# A helical minibinder on the strands of a DUF5060 domain

The binder covers a face of beta strands and adjoining loops on its target, a DUF5060 domain-containing protein from the PVC group. Aromatic and aliphatic side chains fill the middle of this surface, with charged and polar groups around them.

Target sequence: MDFSMEFPSGPWTGFYNYRNSARKHRMDLVLSFSNHVVSGDGRDDIGPFFIAGRFDETNGECYWTKTYIGGHDVYYRGFREGKGIWGLWELPHESGGFHIWPLGEAEGEQDYESADEPAPVEAVNA

Starting binder, 80 residues: QQLTIEEMFAIMDRLLDDLLAGNIDFPGFMDGVREIRRLINNGNFTPEEKAELRARARAIFRRGRRELFGDDDDDAAAAR

Computed backbone of the complex, before any changes:
Amino acid sequence: MDFSMEFPSGPWTGFYNYRNSARKHRMDLVLSFSNHVVSGDGRDDIGPFFIAGRFDETNGECYWTKTYIGGHDVYYRGFREGKGIWGLWELPHESGGFHIWPLGEAEGEQDYESADEPAPVEAVNA
Amino acid sequence: QQLTIEEMFAIMDRLLDDLLAGNIDFPGFMDGVREIRRLINNGNFTPEEKAELRARARAIFRRGRRELFGDDDDDAAAAR
Repeated sequence: MDFSMEFPSGPWTGFYNYRNSARKHRMDLVLSFSNHVVSGDGRDDIGPFFIAGRFDETNGECYWTKTYIGGHDVYYRGFREGKGIWGLWELPHESGGFHIWPLGEAEGEQDYESADEPAPVEAVNA
Repeated sequence: QQLTIEEMFAIMDRLLDDLLAGNIDFPGFMDGVREIRRLINNGNFTPEEKAELRARARAIFRRGRRELFGDDDDDAAAAR
């Protein structure tokens, strides 16, 4: 069966982290996937950014450049897996990981880890 | 050329071992994952065999993700 729905357009959320750190840096995005092109925009703890790149529904590969507004580019590459897209990001001096998933879909079988939105058990402040 | 499922599993395991041993960095690991997925897609595997290979590749990728992200099992805040 063929499903381009594996790359649903719309809001996505997730995180990135640095190579030597388990600390997750949240990012929120709005992505459009159409005709092998992915584009969109988002924000994370560094600031707002735009995304432009490509995706391949056949093998689930994605590549894009995240460009911080007024800032620098970060190269991303990843793979679509049942819970979203995960992979790595690169700068000239650093690299790390990322994992994002669609917000409104709640897919990824919703298995109990919720794939995605780690229940805020650790939310201790407010 | 046609790799067997066992040979594909060995390639996946070696890729993960290299990452964990520090022999390759994260970009190198992702290059390996890309190659594995291309081999699966282009290989003469049945749909059932491709599903099995993808499940194992997902497991390897998840292990690499844990190395990369430090997954939440340690709540990095717990200095313990």

Binder helices 2 and 3 lie across the target's Phe79, Trp86 and Leu88, a hydrophobic patch bordered by Glu61, Arg77 and Glu81. All structures and binding effects described here, however plausible, are computed rather than measured. Each mutant is made from and compared with the reference, the best design so far, which is initially the starting binder.

## The helix 2 edge and the helix 3 face

N41D replaces binder Asn41 on helix 2, which grazes the target's loop residues Thr58 and Asn59. The swap seems to diminish predicted affinity and is dropped. The mutant cannot be placed reliably on the target, so no contacts are available to explain why a negative charge of similar size does worse.

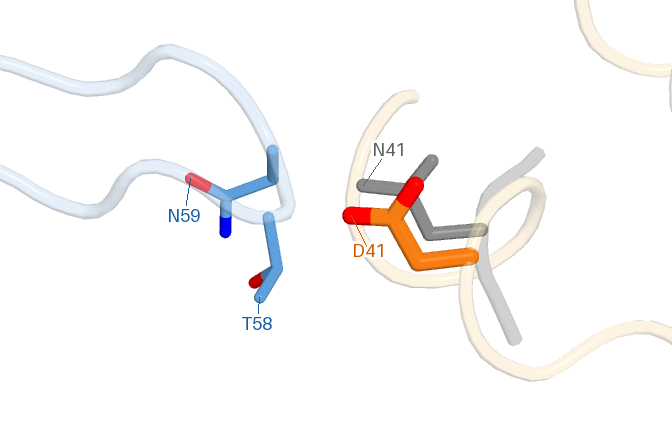
N41D beside target Thr58 and Asn59, with the old side chain gray, the new one orange and target residues blue. Here and below, any dashes link polar atoms that lie close in one sampled model; some don't hold up in repeat predictions, and the text doesn't count them.

R58K and R65K together change two helix 3 arginines, which rest against target Glu81 and Trp86, respectively. The double variant's computed binding underperforms the reference, and neither swap is kept. Its binding geometry is uncertain. Lysine preserves the charge, so arginine's reach or flat guanidinium group may matter, but the loss cannot be assigned to either position.

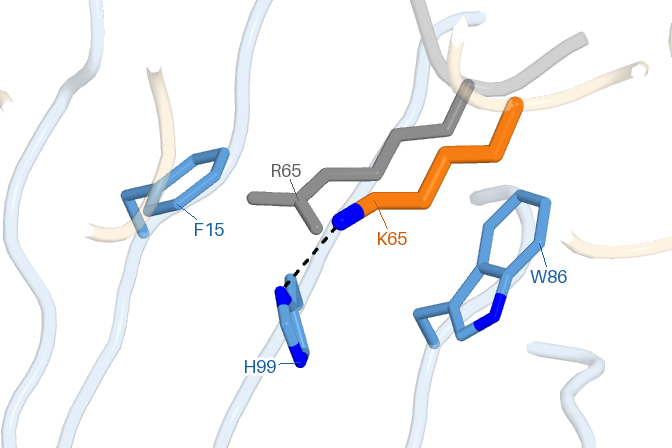
R65K with target Phe15, Trp86 and His99.

F61L alters a helix 3 residue whose ring lies against target Phe79 and Trp86. With this swap, predicted binding improves greatly, and the mutant becomes the reference. Leu61 keeps both aromatic partners and adds target Glu81. The binder shifts, bringing its Pro27 onto target Leu88 and its Met30 onto Trp86, although its Arg37 loses a salt bridge to Glu81. The smaller hydrophobic side chain probably lets both helices settle better on the patch.

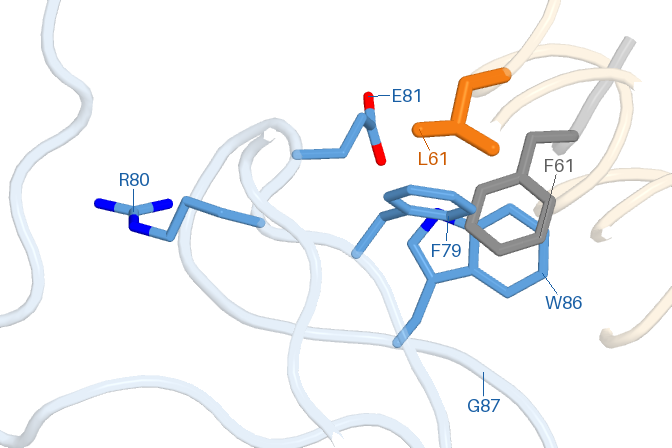
F61L among target Phe79, Arg80, Glu81, Trp86 and Gly87.

## The central strands and their rim

M30E puts a carboxylate on helix 2 where methionine contacts target Gly78, Phe79, Trp86 and Leu88. It seems to diminish modelled affinity sharply, and the reference stands. No dependable arrangement of the complex emerges. A likely cause is the cost of stripping water from a charged group to bury it among nonpolar side chains.

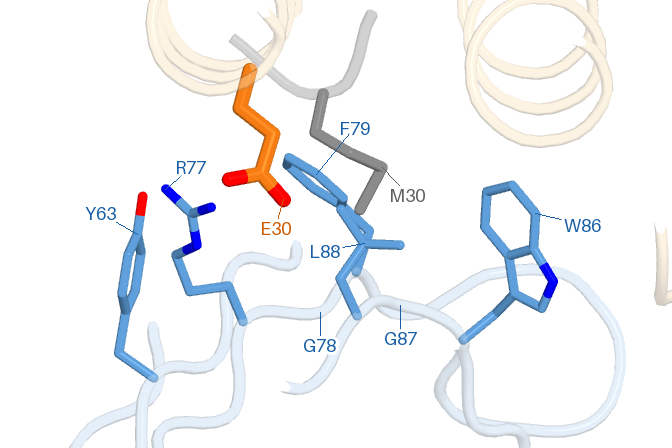
M30E with nearby target residues, including Phe79, Trp86 and Leu88.

F69D replaces a helix 3 ring that touches target Phe15, Asn17, Trp86, Gly97, Phe98 and His99. The variant's predicted binding falls short of the reference, so Phe69 stays. Asp69 hydrogen bonds to target Asn17, and its backbone bonds to that of Ser21, while the shifted binder's Leu61 leaves target Phe79. These polar links apparently do not make up for the ring's broad packing.

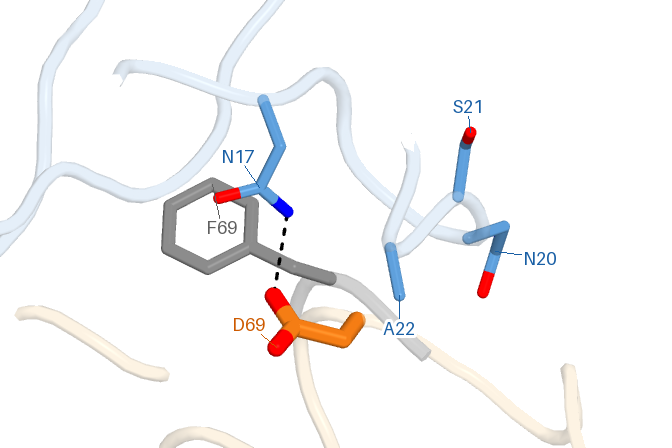
F69D near target Asn17, Asn20, Ser21 and Ala22, with the old binder laid onto the new pose.

R62F changes a helix 3 arginine that only brushes target Glu81. Here computed binding suffers heavily, and the swap is discarded. Phe62 meets target Glu113 in an altered pose, where binder Met30 loses target Trp86 and binder Arg65 loses both His99 and its salt bridge to Glu81. The damage may stem from this rearrangement more than from removing the arginine's slight contact.

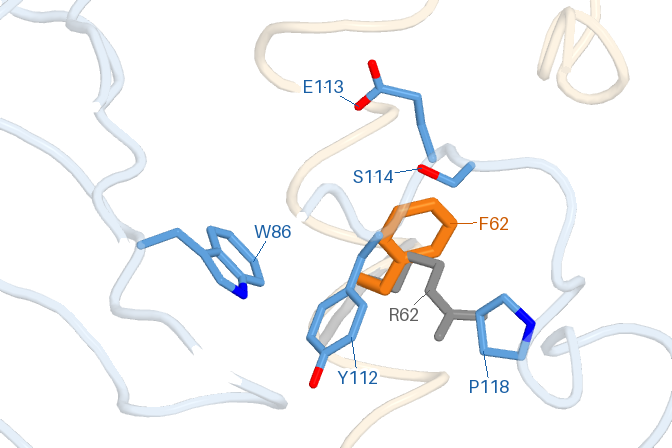
R62F near target Trp86, Tyr112 and Glu113, with the old binder laid onto the new pose.

R34H acts on helix 2, where arginine forms a salt bridge with target Glu61 but also lies near the like charge of target Arg77. The swap appears to weaken predicted affinity greatly and is not retained. As the binder moves, His34 hydrogen bonds to Glu61 and touches target Phe79. Histidine is shorter and mostly neutral, which suggests that the salt bridge is worth more than any relief from repulsion.

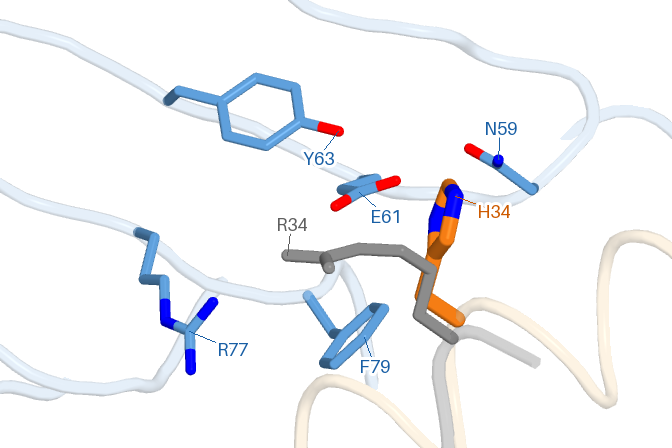
R34H with target Asn59, Glu61, Tyr63, Arg77 and Phe79.

N41Q lengthens binder Asn41, which in the current reference hydrogen bonds to the backbone of target Thr58. The variant's modelled binding underperforms the reference by a wide margin, and Asn41 remains. Gln41 merely skims target Thr58 and Asn59, and the accompanying shift separates binder Arg65 from target Glu81 and His99. Together with N41D, this suggests that the loop suits a neutral amide of asparagine's length.

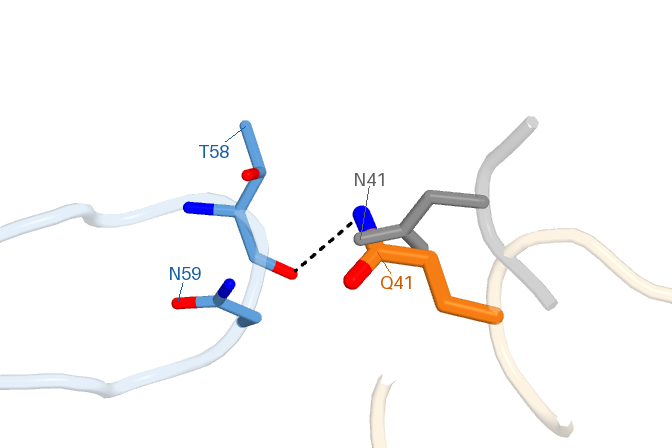
N41Q beside target Thr58 and Asn59.

## Around target Phe79, Glu81 and Trp86

M30L places a branched side chain where binder Met30 meets target Gly78, Phe79, Trp86 and Leu88. In this case predicted binding improves greatly, and the mutant, which also carries F61L, becomes the reference. Leu30 holds the same large hydrophobic partners, and a shift brings binder Phe29 onto Trp86, though binder Asp73 leaves target Phe15 and His99. Leucine is less flexible than methionine and may fill the site with a smaller loss of freedom.

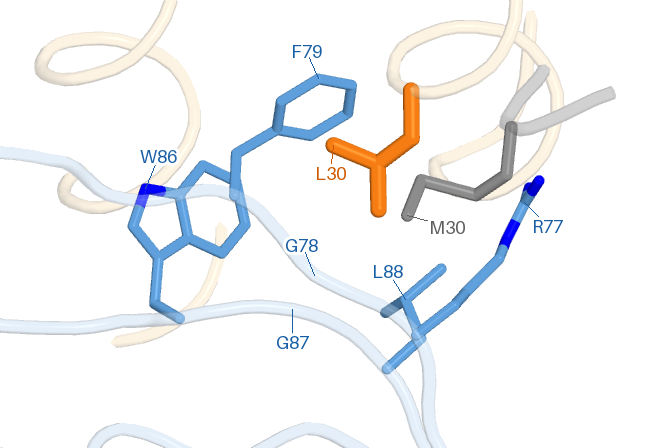
M30L among target residues including Gly78, Phe79, Trp86 and Leu88.

R62K exchanges one positive residue for another at a binder position now resting against target Glu81. It seems to leave computed affinity intact, and the reference keeps arginine. Lys62 maintains the Glu81 contact despite a change in pose, so the guanidinium group appears dispensable here.

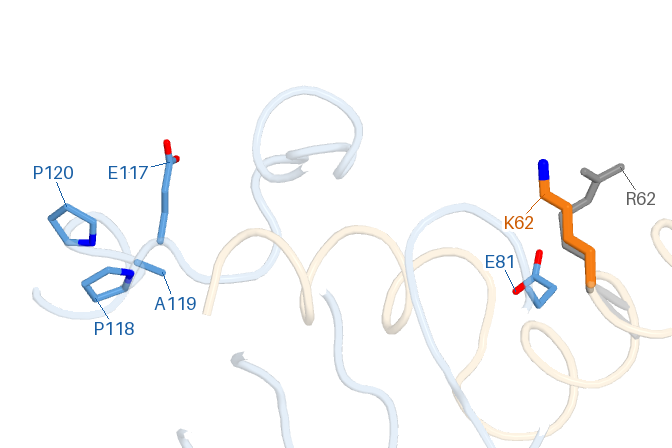
R62K with target Glu81, Glu117, Pro118, Ala119 and Pro120.

L30Q introduces an amide where binder Leu30 sits against target Phe79, Trp86 and Leu88. The variant's predicted binding trails far behind the reference, which is unchanged. Gln30 turns toward target Tyr63 and Arg77, still touching Phe79, and hydrogen bonds to Arg77 and the Gly78 backbone. Binder Phe29 loses Trp86, and binder Asp31 loses its salt bridge to Arg77. As glutamate also fares poorly, position 30 probably needs a nonpolar side chain, and neutrality alone is not enough.

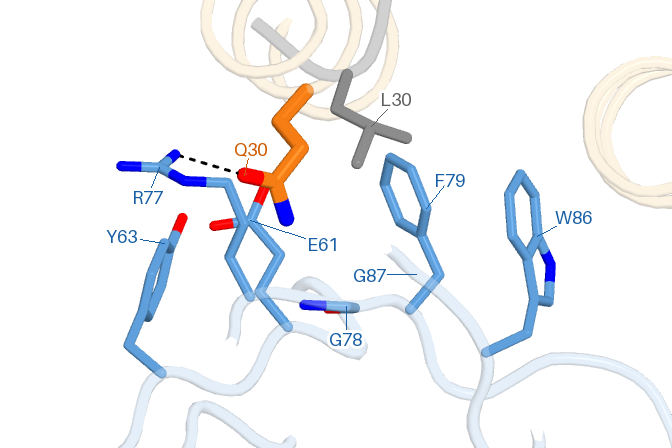
L30Q with target residues including Tyr63, Arg77, Gly78 and Phe79.

R37Y and R58Q arrive together. Binder Arg37 contacts target Met5 and Asn59, hydrogen bonding to the latter's backbone, while binder Arg58 scarcely reaches target Glu81. For this pair, modelled binding improves, and both swaps enter the reference. Tyr37 lies against target Asn59 and Phe79, and Gln58 hydrogen bonds to the backbone of target Arg80 and Gly82. In the adjusted pose, binder Phe26 gains target Trp86, and binder Asp73 gains Phe15 and a salt bridge to Lys24. Aromatic packing and backbone bonding could each contribute, but neither swap is tested alone.

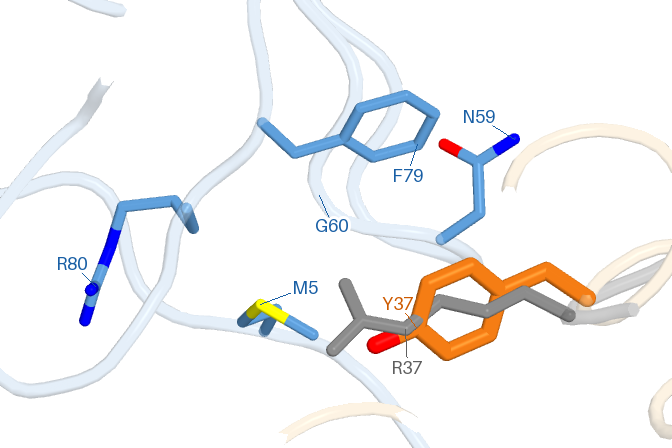
R37Y with target Met5, Asn59, Gly60, Phe79 and Arg80.

F26A removes a helix 2 ring that contacts target Trp86 and Leu88. The swap seems to preserve predicted affinity, and the reference retains Phe26. Ala26 still reaches Leu88, and the binder moves so that its Leu30 meets target Gly87, while its Asp75 leaves target Lys83. Repacking nearby may compensate for the missing ring.

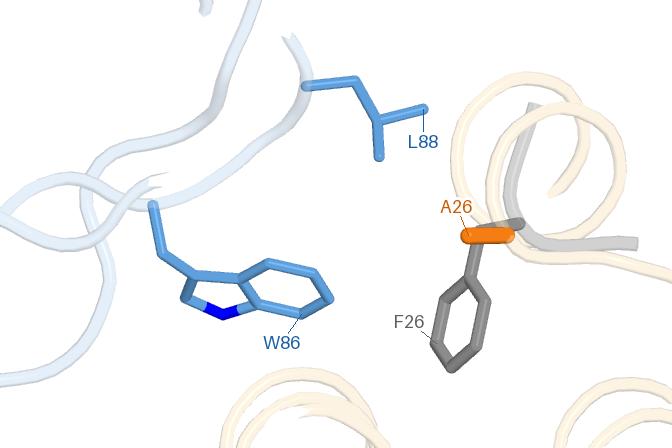
F26A beside target Trp86 and Leu88.

## The binder's tail, helix 3 and helix 1

A78L enlarges a residue in the binder's tail that has no lasting contact with the target. The variant's expected binding parallels the reference, and the swap is not carried forward. Leu78 finds no steady partner either, so its extra hydrophobic surface presumably goes unused.

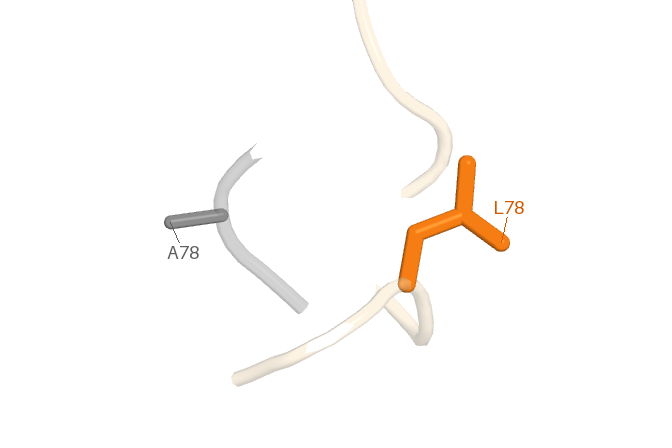
A78L with the old binder laid onto the new pose and no target residue close enough to draw.

R62Y sets a phenol ring where binder Arg62 leans on target Glu81. Predicted binding is essentially unaffected, and the reference stands. Tyr62 keeps the Glu81 contact, implying that positive charge is unnecessary. The earlier R62F result, from a different reference, therefore does not show a general intolerance of rings.

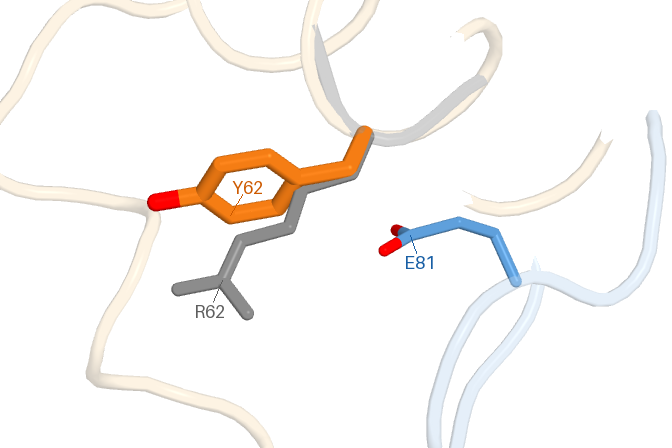
R62Y beside target Glu81.

L20K adds a charge on binder helix 1, where leucine makes no persistent target contact. It seems to leave modelled affinity intact and is not adopted. Lys20 likewise stays out of the interface, which probably accounts for the result.

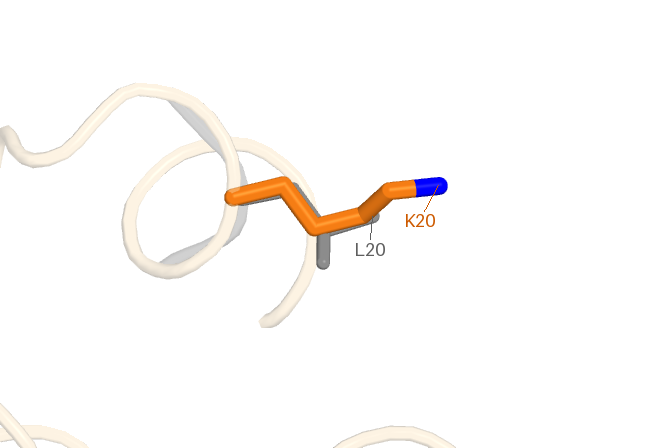
L20K, with no target residue near enough to draw.

M12I puts a branched side chain in place of binder Met12, also on helix 1 and without a regular target partner. The variant's computed binding roughly matches the reference, which keeps methionine. Ile12 does not engage the target, and the binder apparently accommodates either hydrophobic residue.

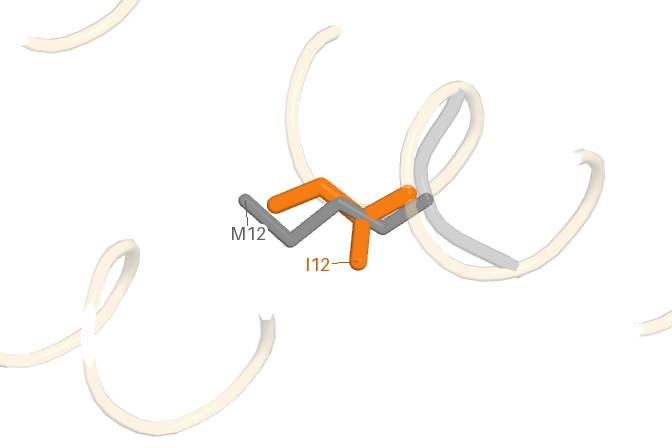
M12I, with no target residue in drawing range.

## The whole interface

The best design carries M30L, R37Y, R58Q and F61L. Its predicted binding is far better than that of the starting binder, and its interface is modelled with confidence.

Final binder: QQLTIEEMFAIMDRLLDDLLAGNIDFPGFLDGVREIYRLINNGNFTPEEKAELRARAQAILRRGRRELFGDDDDDAAAAR

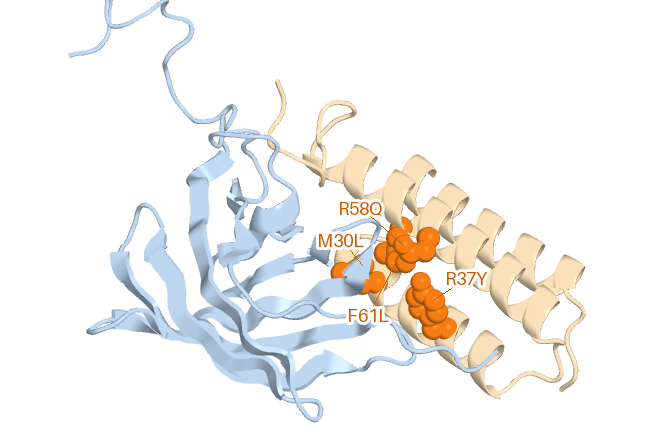
The final complex, with the target pale blue, the binder pale orange and side chains that differ from the start as orange spheres.

The predictions favor a compact hydrophobic center over target Phe79, Trp86 and Leu88. Leucines at binder positions 30 and 61 give the largest gains, and phenylalanine is preferred to aspartate at 69, where the ring extends the packing toward target Phe15 and His99.

Around this center, they favor polar groups of suitable reach and charge: binder Arg34 for a salt bridge with target Glu61, and binder Asn41 for the backbone of target Thr58. Binder Tyr37, against target Phe79, and Gln58, at the backbone of target Arg80 and Gly82, are supported only as a pair. Binder Arg65 spans target Glu81, Trp86 and His99, though its contribution is never isolated. The swaps tried at binder positions 12, 20, 26 and 78 make little predicted difference, and position 62 accepts lysine or tyrosine.

The predictions argue against a polar or charged side chain at binder position 30, histidine at 34, a longer or acidic residue at 41, lysines at both 58 and 65 and, in the one setting tried, phenylalanine at 62. On this surface, new hydrogen bonds are not expected to repay the loss of hydrophobic packing at positions 30 and 69.